# Tuning a nanobody against a DUF503 protein

The target is a bacterial DUF503 domain-containing protein: MIIGLLTLDIFIPEAGSLKSKRFVIRSLKDRLAKFNVSVAEDANNLWQRTTISIVCVTNDTSHLYSTFEKIKNLVLSEASIEVLKMDIELL

The starting nanobody, numbered sequentially along its chain: QVQLVESGGGLVQAGGSLRLSCAASGFTGRINTMWWYRQAPGKEREWVAAIVVRNGAAWYADSVKGRFTISRDNAKNTVYLQMNSLKPEDTAVYYCNVDGNLRGGPVRQYWGQGTQVTVSA

Predicted starting complex, target first:
Amino acid sequence: MIIGLLTLDIFIPEAGSLKSKRFVIRSLKDRLAKFNVSVAEDANNLWQRTTISIVCVTNDTSHLYSTFEKIKNLVLSEASIEVLKMDIELL
Amino acid sequence: QVQLVESGGGLVQAGGSLRLSCAASGFTGRINTMWWYRQAPGKEREWVAAIVVRNGAAWYADSVKGRFTISRDNAKNTVYLQMNSLKPEDTAVYYCNVDGNLRGGPVRQYWGQGTQVTVSA
């Protein structure tokens, strides 16, 4: 049993409200839903910042890291956000 | 300024071994994970190995598992890829990749210029 955690600190440069932040983050979450992972957002009152935690549970280390590699590329290519911190951990 | 420098590529017969190195410099923020990718002519680039900098946890693509070993020298900020039991299908340009930042800036992907590995039958 292997548990991987990918943690992202995200800045949303064009968000002007909590509503516009939620729209951007919902769109990102919808794209992440295509992977076999669990996604949680740390709710806060900041317009332009959020933290997203992504968890993959598997018996196959190669699958876990292939999934995280795809997610990192998706997130780093997303024009509406900037990633301020990205950490991969095994739990 | 950020630099990634790969070395150790070359021509080797099938069954042989090579050790690649990637030296990283110029990062003023954080590096969490270092990756090795490879790209054969006419194919998409694919990841082959990665290592978490903080604790040395390593993982591999299925195509190289058991034959390749990734390691890191924390003092030199250098990552190695030991490639054993090489096959002609391992022929590719091998790239080092880092996701990291300069202090105060966003995380970006940085790539080395690549080192050629050629495995002859």

All structures and binding outcomes here are computed, not measured.

## 1. Positions 33 and 105

We change T to S at position 33 and G to N at 105. The old residues graze the target's I88 and L84, respectively. How does this design compare with the template, our best so far?

Result: Predicted binding is far weaker. No reliable pose emerges, which such light contacts do not explain.

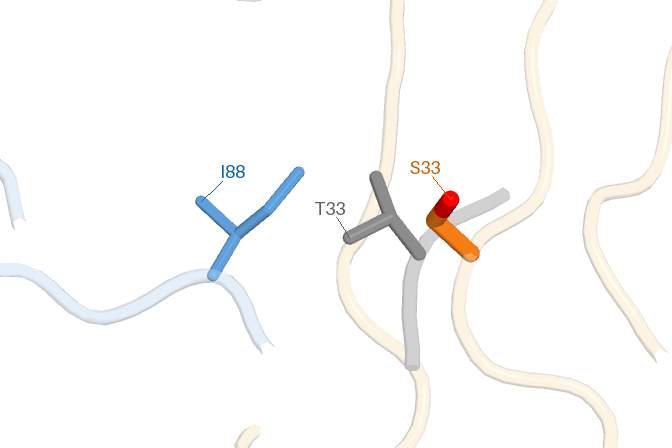
T to S at 33 near I88, with the old side chain gray, the new one orange and target residues blue. Each close-up shows one of several predicted models, with close polar atoms joined by dashes; the description keeps to bonds found in a majority of the models.

## 2. Positions 99 and 106

D99, which packs against the target's K72 and M86 and forms a salt bridge with K72, becomes P. P106, resting on the target's E82, becomes L. Is binding increased, decreased or unchanged?

Result: Sharply decreased in the prediction. The pose is uncertain; moving a proline may reshape CDR3.

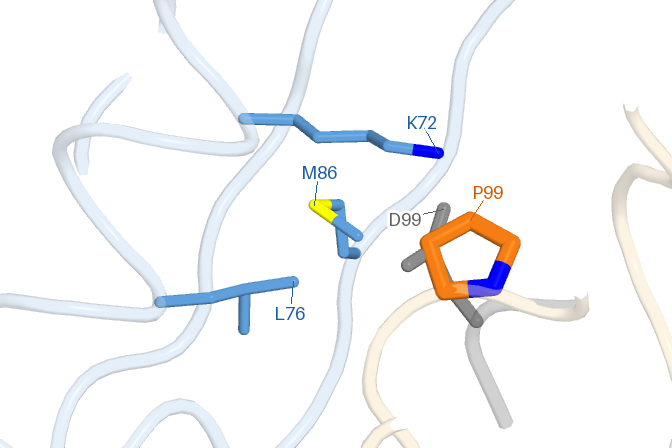
D to P at 99, overlaid on the template pose, with K72, L76 and M86.

## 3. Positions 30 and 107

R30, which brushes the target's K85, becomes K, and V107 becomes M. The valine lies against the target's L76 and V83 through K85, pairing backbones with V83. Is this a weaker binder?

Result: Yes, predicted to be much weaker. No convincing complex forms. Methionine may fit the valine's site poorly, though either change could be responsible.

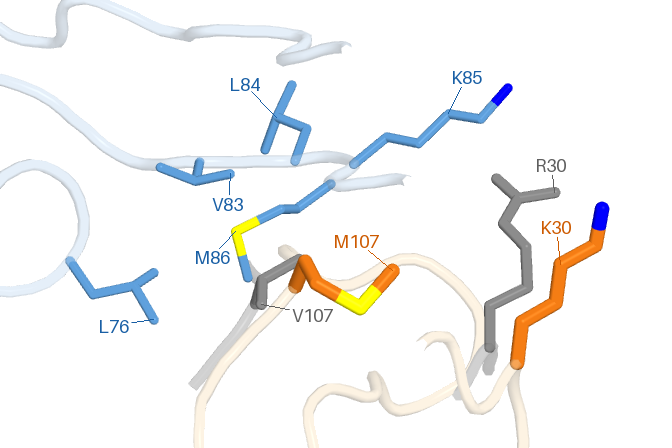
V to M at 107 and R to K at 30, overlaid on the template pose, with L76 and V83 through M86.

## 4. Positions 32 and 57

We change N to W at 32 and A to N at 57. N32 touches the target's D87 and hydrogen-bonds to its I88 backbone; A57 skims its L90. Does binding improve?

Result: Yes, greatly in the model, and this becomes the template. W32 lies on the target's K85 and M86, while N57 still skims L90. The binder's V52 and R54 gain packing on I88 and D87, and its N55 takes over the backbone bond. Broader coverage of this strand probably helps.

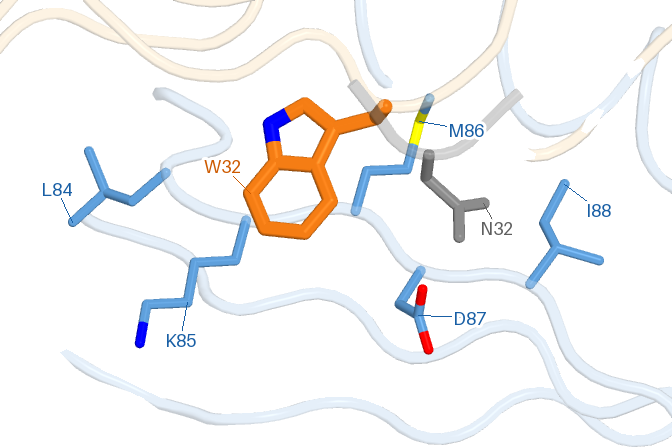
N to W at 32, with L84 through I88.

## 5. Positions 59 and 108

W59, lying against the target's Y65 and I88, becomes F. R108, with no lasting contact, becomes K. Does this design bind more tightly?

Result: Yes, it is predicted to, and both changes carry forward. F59 keeps only Y65, and K108 stays unengaged. The smaller ring may fit better, but its effect is not isolated.

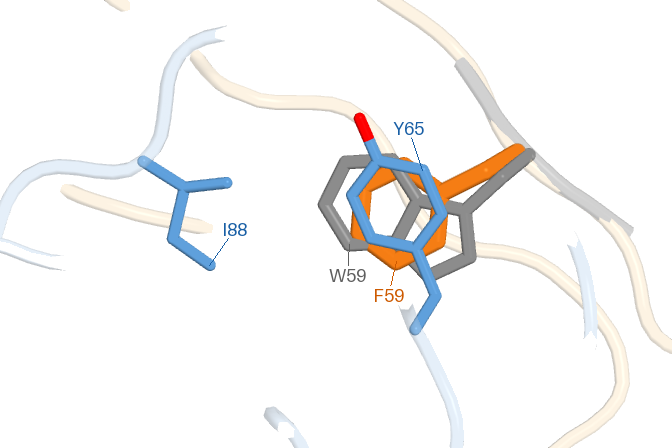
W to F at 59, with Y65 and I88.

## 6. Position 105

G105, now without steady target contact, becomes R. Tighter or looser?

Result: Much looser, as modelled. Arginine finds no partner, and the binder's W32, N55 and D62 lose contacts with the target's D87, I88 and S62, respectively. The loop may need glycine's flexibility.

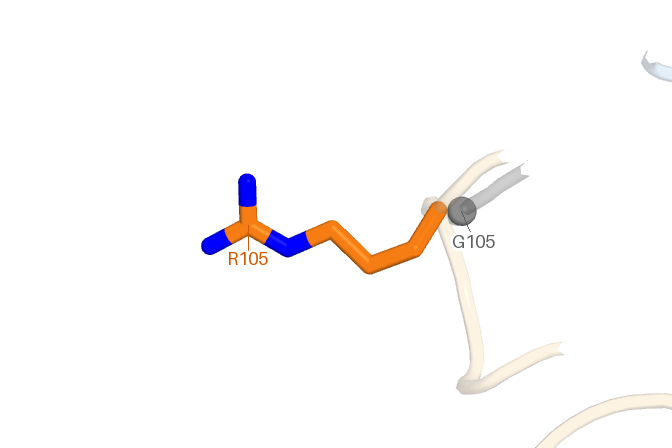
G to R at 105, with no target residue close enough to draw.

## 7. Position 99

We change D to N at 99, where aspartate touches the target's M86 and pairs with its K72. How does binding compare?

Result: Predicted binding is tighter, making this the template. N99 keeps both packing contacts without the salt bridge, and the binder's Y37 gains a hydrogen bond to K72. A neutral amide may be easier to bury beside methionine.

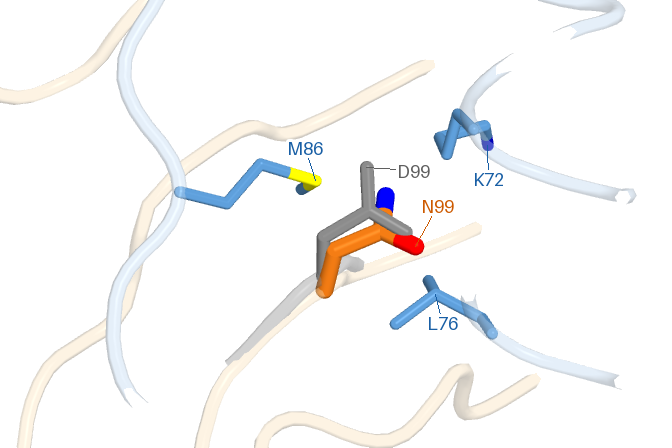
D to N at 99, with K72, L76 and M86.

## 8. Positions 59 and 106

F59, on the target's Y65, becomes Y, and P106, on its E82, becomes A. Does binding rise, fall or hold?

Result: It is predicted to fall steeply. Y59 meets the target's F11 and P13 instead, suggesting a shifted pose. A106 loses contact, and the binder's N55 and Q109 lose hydrogen bonds to I88 and K72.

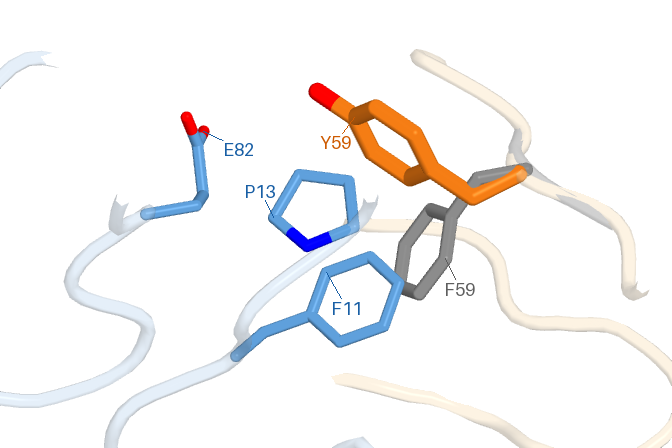
F to Y at 59, with the old binder overlaid on the new pose, near F11, P13 and E82.

## 9. Positions 32 and 59

W32, covering the target's K85 and M86, becomes V. F59, against its Y65, becomes I. Does this weaken binding?

Result: Yes, in the prediction. I59 keeps Y65, but V32 reaches only M86. The binder's N55 loses its backbone bond and N99 leaves M86. Reduced packing seems to outweigh a new salt bridge from R30 to the target's D87.

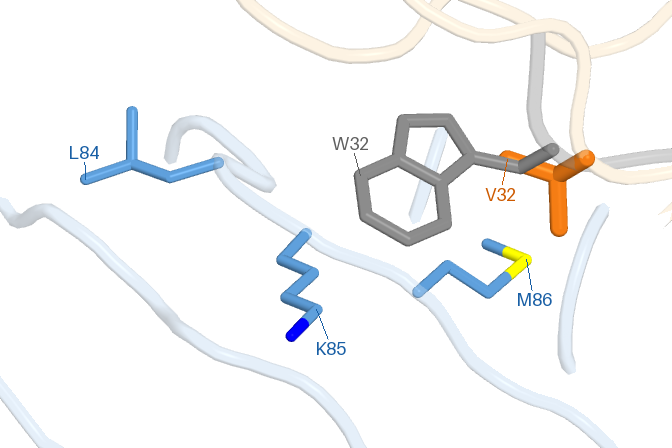
W to V at 32, with L84, K85 and M86.

## 10. Positions 35 and 57

We put F in place of both W35, which rests on the target's E69 and K72, and N57, which grazes its L90. Does that help?

Result: No, computed binding is far worse. There is no dependable pose. Phenylalanine at 35 may cover too little of the helix, though 57 could also matter.

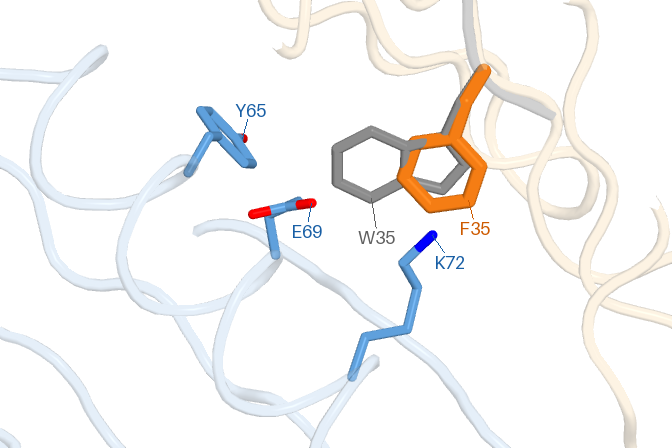
W to F at 35, overlaid on the template pose, with Y65, E69 and K72.

## 11. Position 59

F59, still against the target's Y65, becomes T. Is binding tighter?

Result: No, it is predicted to be about equal, so F stays. T59 keeps the contact, the binder's A50 and V52 join it on Y65, and its K65 pairs with the target's D60. These gains may offset the lost ring.

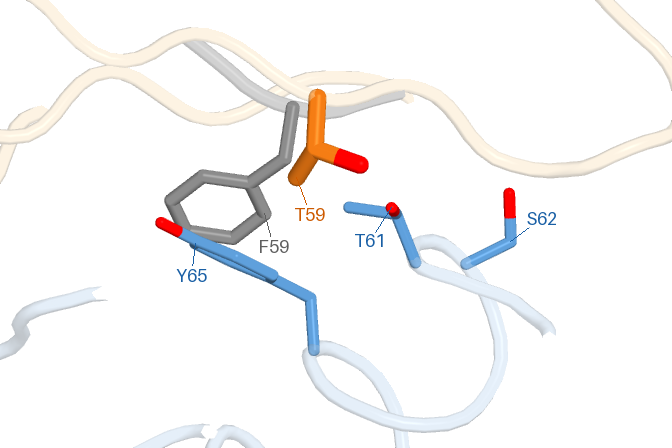
F to T at 59, with T61, S62 and Y65.

## 12. Positions 59 and 106

We change F to L at 59 and P to S at 106, positions touching the target's Y65 and E82. Tighter or looser?

Result: Looser, according to the model. Both contacts survive, L59 adds the target's T61, and the binder's A50 reaches Y65. The contacts do not explain the decline; proline's rigidity may be missed.

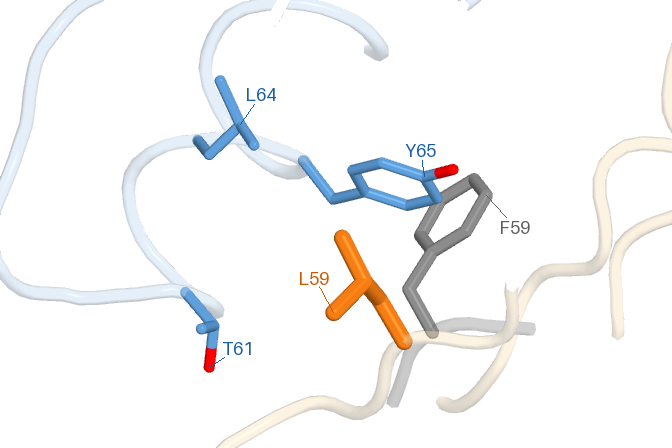
F to L at 59, with T61, L64 and Y65.

## 13. Positions 32 and 99

W32 becomes V and N99 becomes G. Both old residues touch the target's M86, with W32 also on K85 and N99 on K72. How does this design fare?

Result: It is expected to bind far more weakly. No pose is trustworthy, perhaps because both changes strip packing from M86.

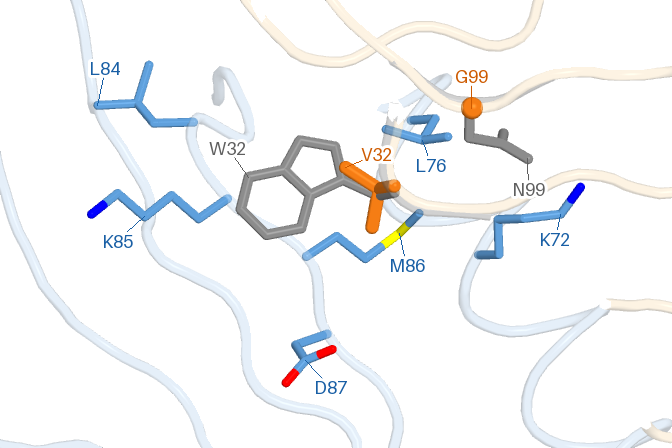
W to V at 32 and N to G at 99, overlaid on the template pose, with K72, L76 and L84 through D87.

## 14. Position 52

V52, nestled against the target's I88, becomes Y. Is binding increased, decreased or unchanged?

Result: Decreased, in the prediction. Y52 touches I88 and gains nothing else, so its bulk may be awkward here.

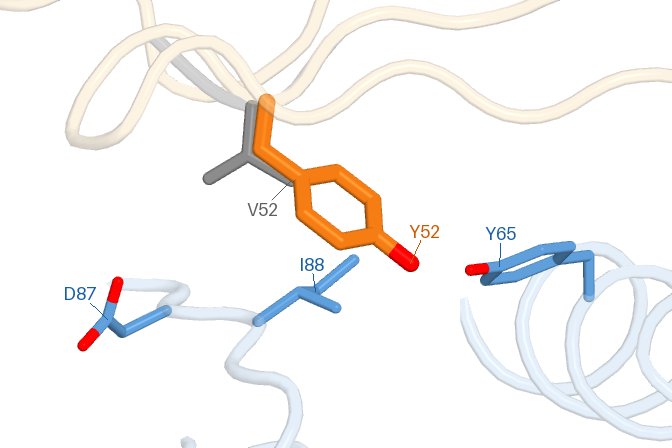
V to Y at 52, with Y65, D87 and I88.

## 15. Positions 54 and 101

R54, which forms salt bridges with the target's D87 and E89, becomes M. N101, lightly touching its L84, becomes F. Is this binder weaker?

Result: Yes, far weaker as computed. The pose is unresolved. Removing the positive charge beside two acids is a plausible cause, though not tested alone.

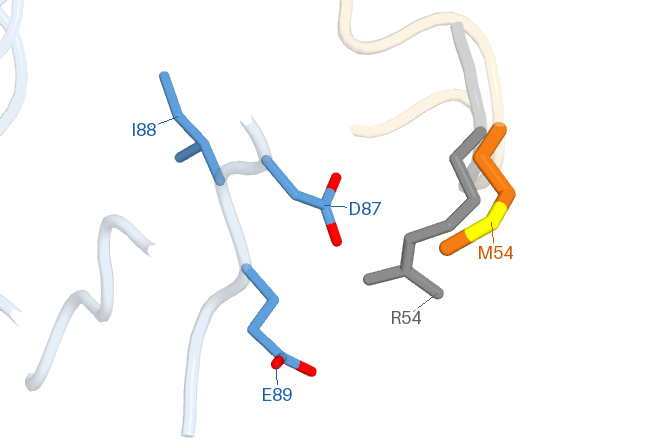
R to M at 54, overlaid on the template pose, with D87, I88 and E89.

## 16. Position 97

N97, hydrogen-bonded to the target's K72, becomes I. Does binding improve?

Result: No, it is predicted to be much worse. No credible pose appears. Isoleucine cannot accept a hydrogen bond, probably leaving the lysine's charge poorly accommodated.

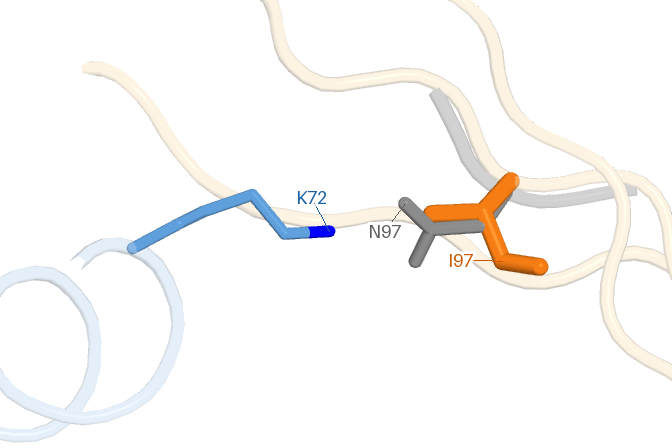
N to I at 97, overlaid on the template pose, with K72.

## 17. Positions 57 and 99

N57, just reaching the target's L90, becomes L. N99, against its K72 and M86, becomes G. Does this design hold on more tightly?

Result: No, far less tightly in the model. L57 packs against I88 and L90, but G99 loses contact and the binder's N97 releases K72. Those losses likely dominate.

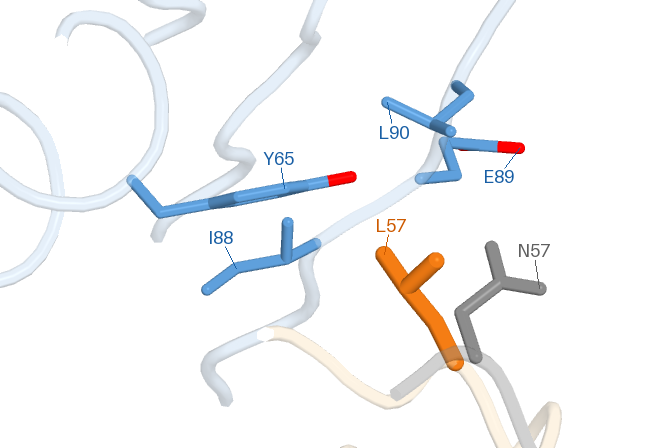
N to L at 57, with Y65 and I88 through L90.

## 18. Positions 55 and 107

N55, bonded to the target's I88 backbone, becomes G. V107, against its L76, V83 and L84, becomes A. Tighter or looser?

Result: Predicted to be much looser. G55 disengages and A107 keeps only V83, including the backbone bond. The binder's R54 and N99 lose D87 and M86, and its R30 nears the like-charged K85 on the target. The grip seems to loosen along the whole strand.

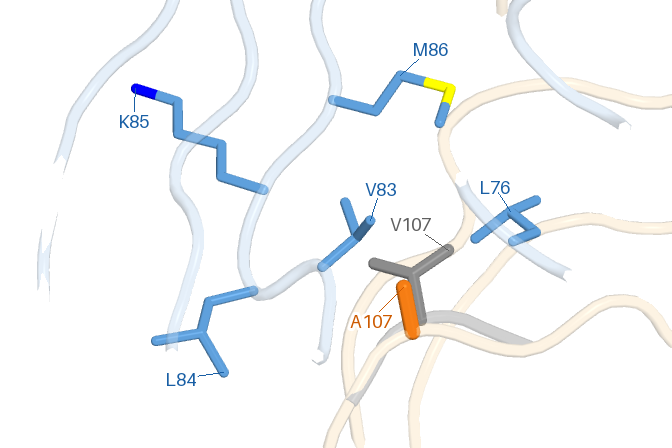
V to A at 107, with L76 and V83 through M86.

## What the target wants

The best is design 7, predicted to bind far better than the start, with W32, N57, F59, N99 and K108: QVQLVESGGGLVQAGGSLRLSCAASGFTGRIWTMWWYRQAPGKEREWVAAIVVRNGNAFYADSVKGRFTISRDNAKNTVYLQMNSLKPEDTAVYYCNVNGNLRGGPVKQYWGQGTQVTVSA

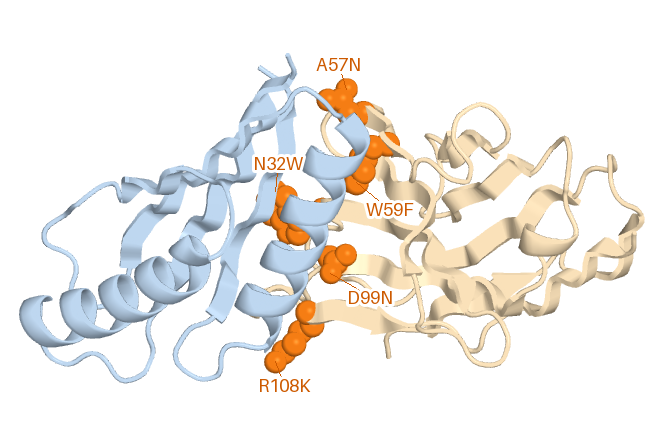
The final complex, target pale blue and nanobody pale orange, with changed side chains as orange spheres.

Along the target's strand from E82 to E89, the predictions favor a broad aromatic at binder position 32, a compact hydrophobe at 52, a positive charge at 54 and a backbone hydrogen-bonding group at 55. V107 supplies both packing and backbone pairing. Apart from 52, this evidence comes from paired changes.

On the helix, the target's K72 appears to suit neutral polar partners: the binder's Y37, N97, N99 and Q109. The binder's W35 and W47 cover E69, while either F or T at 59 serves against Y65.

The predictions argue against isoleucine at 97, tyrosine at 52 and arginine at 105. Less certainly, they also discourage glycine at 99 and replacing P106.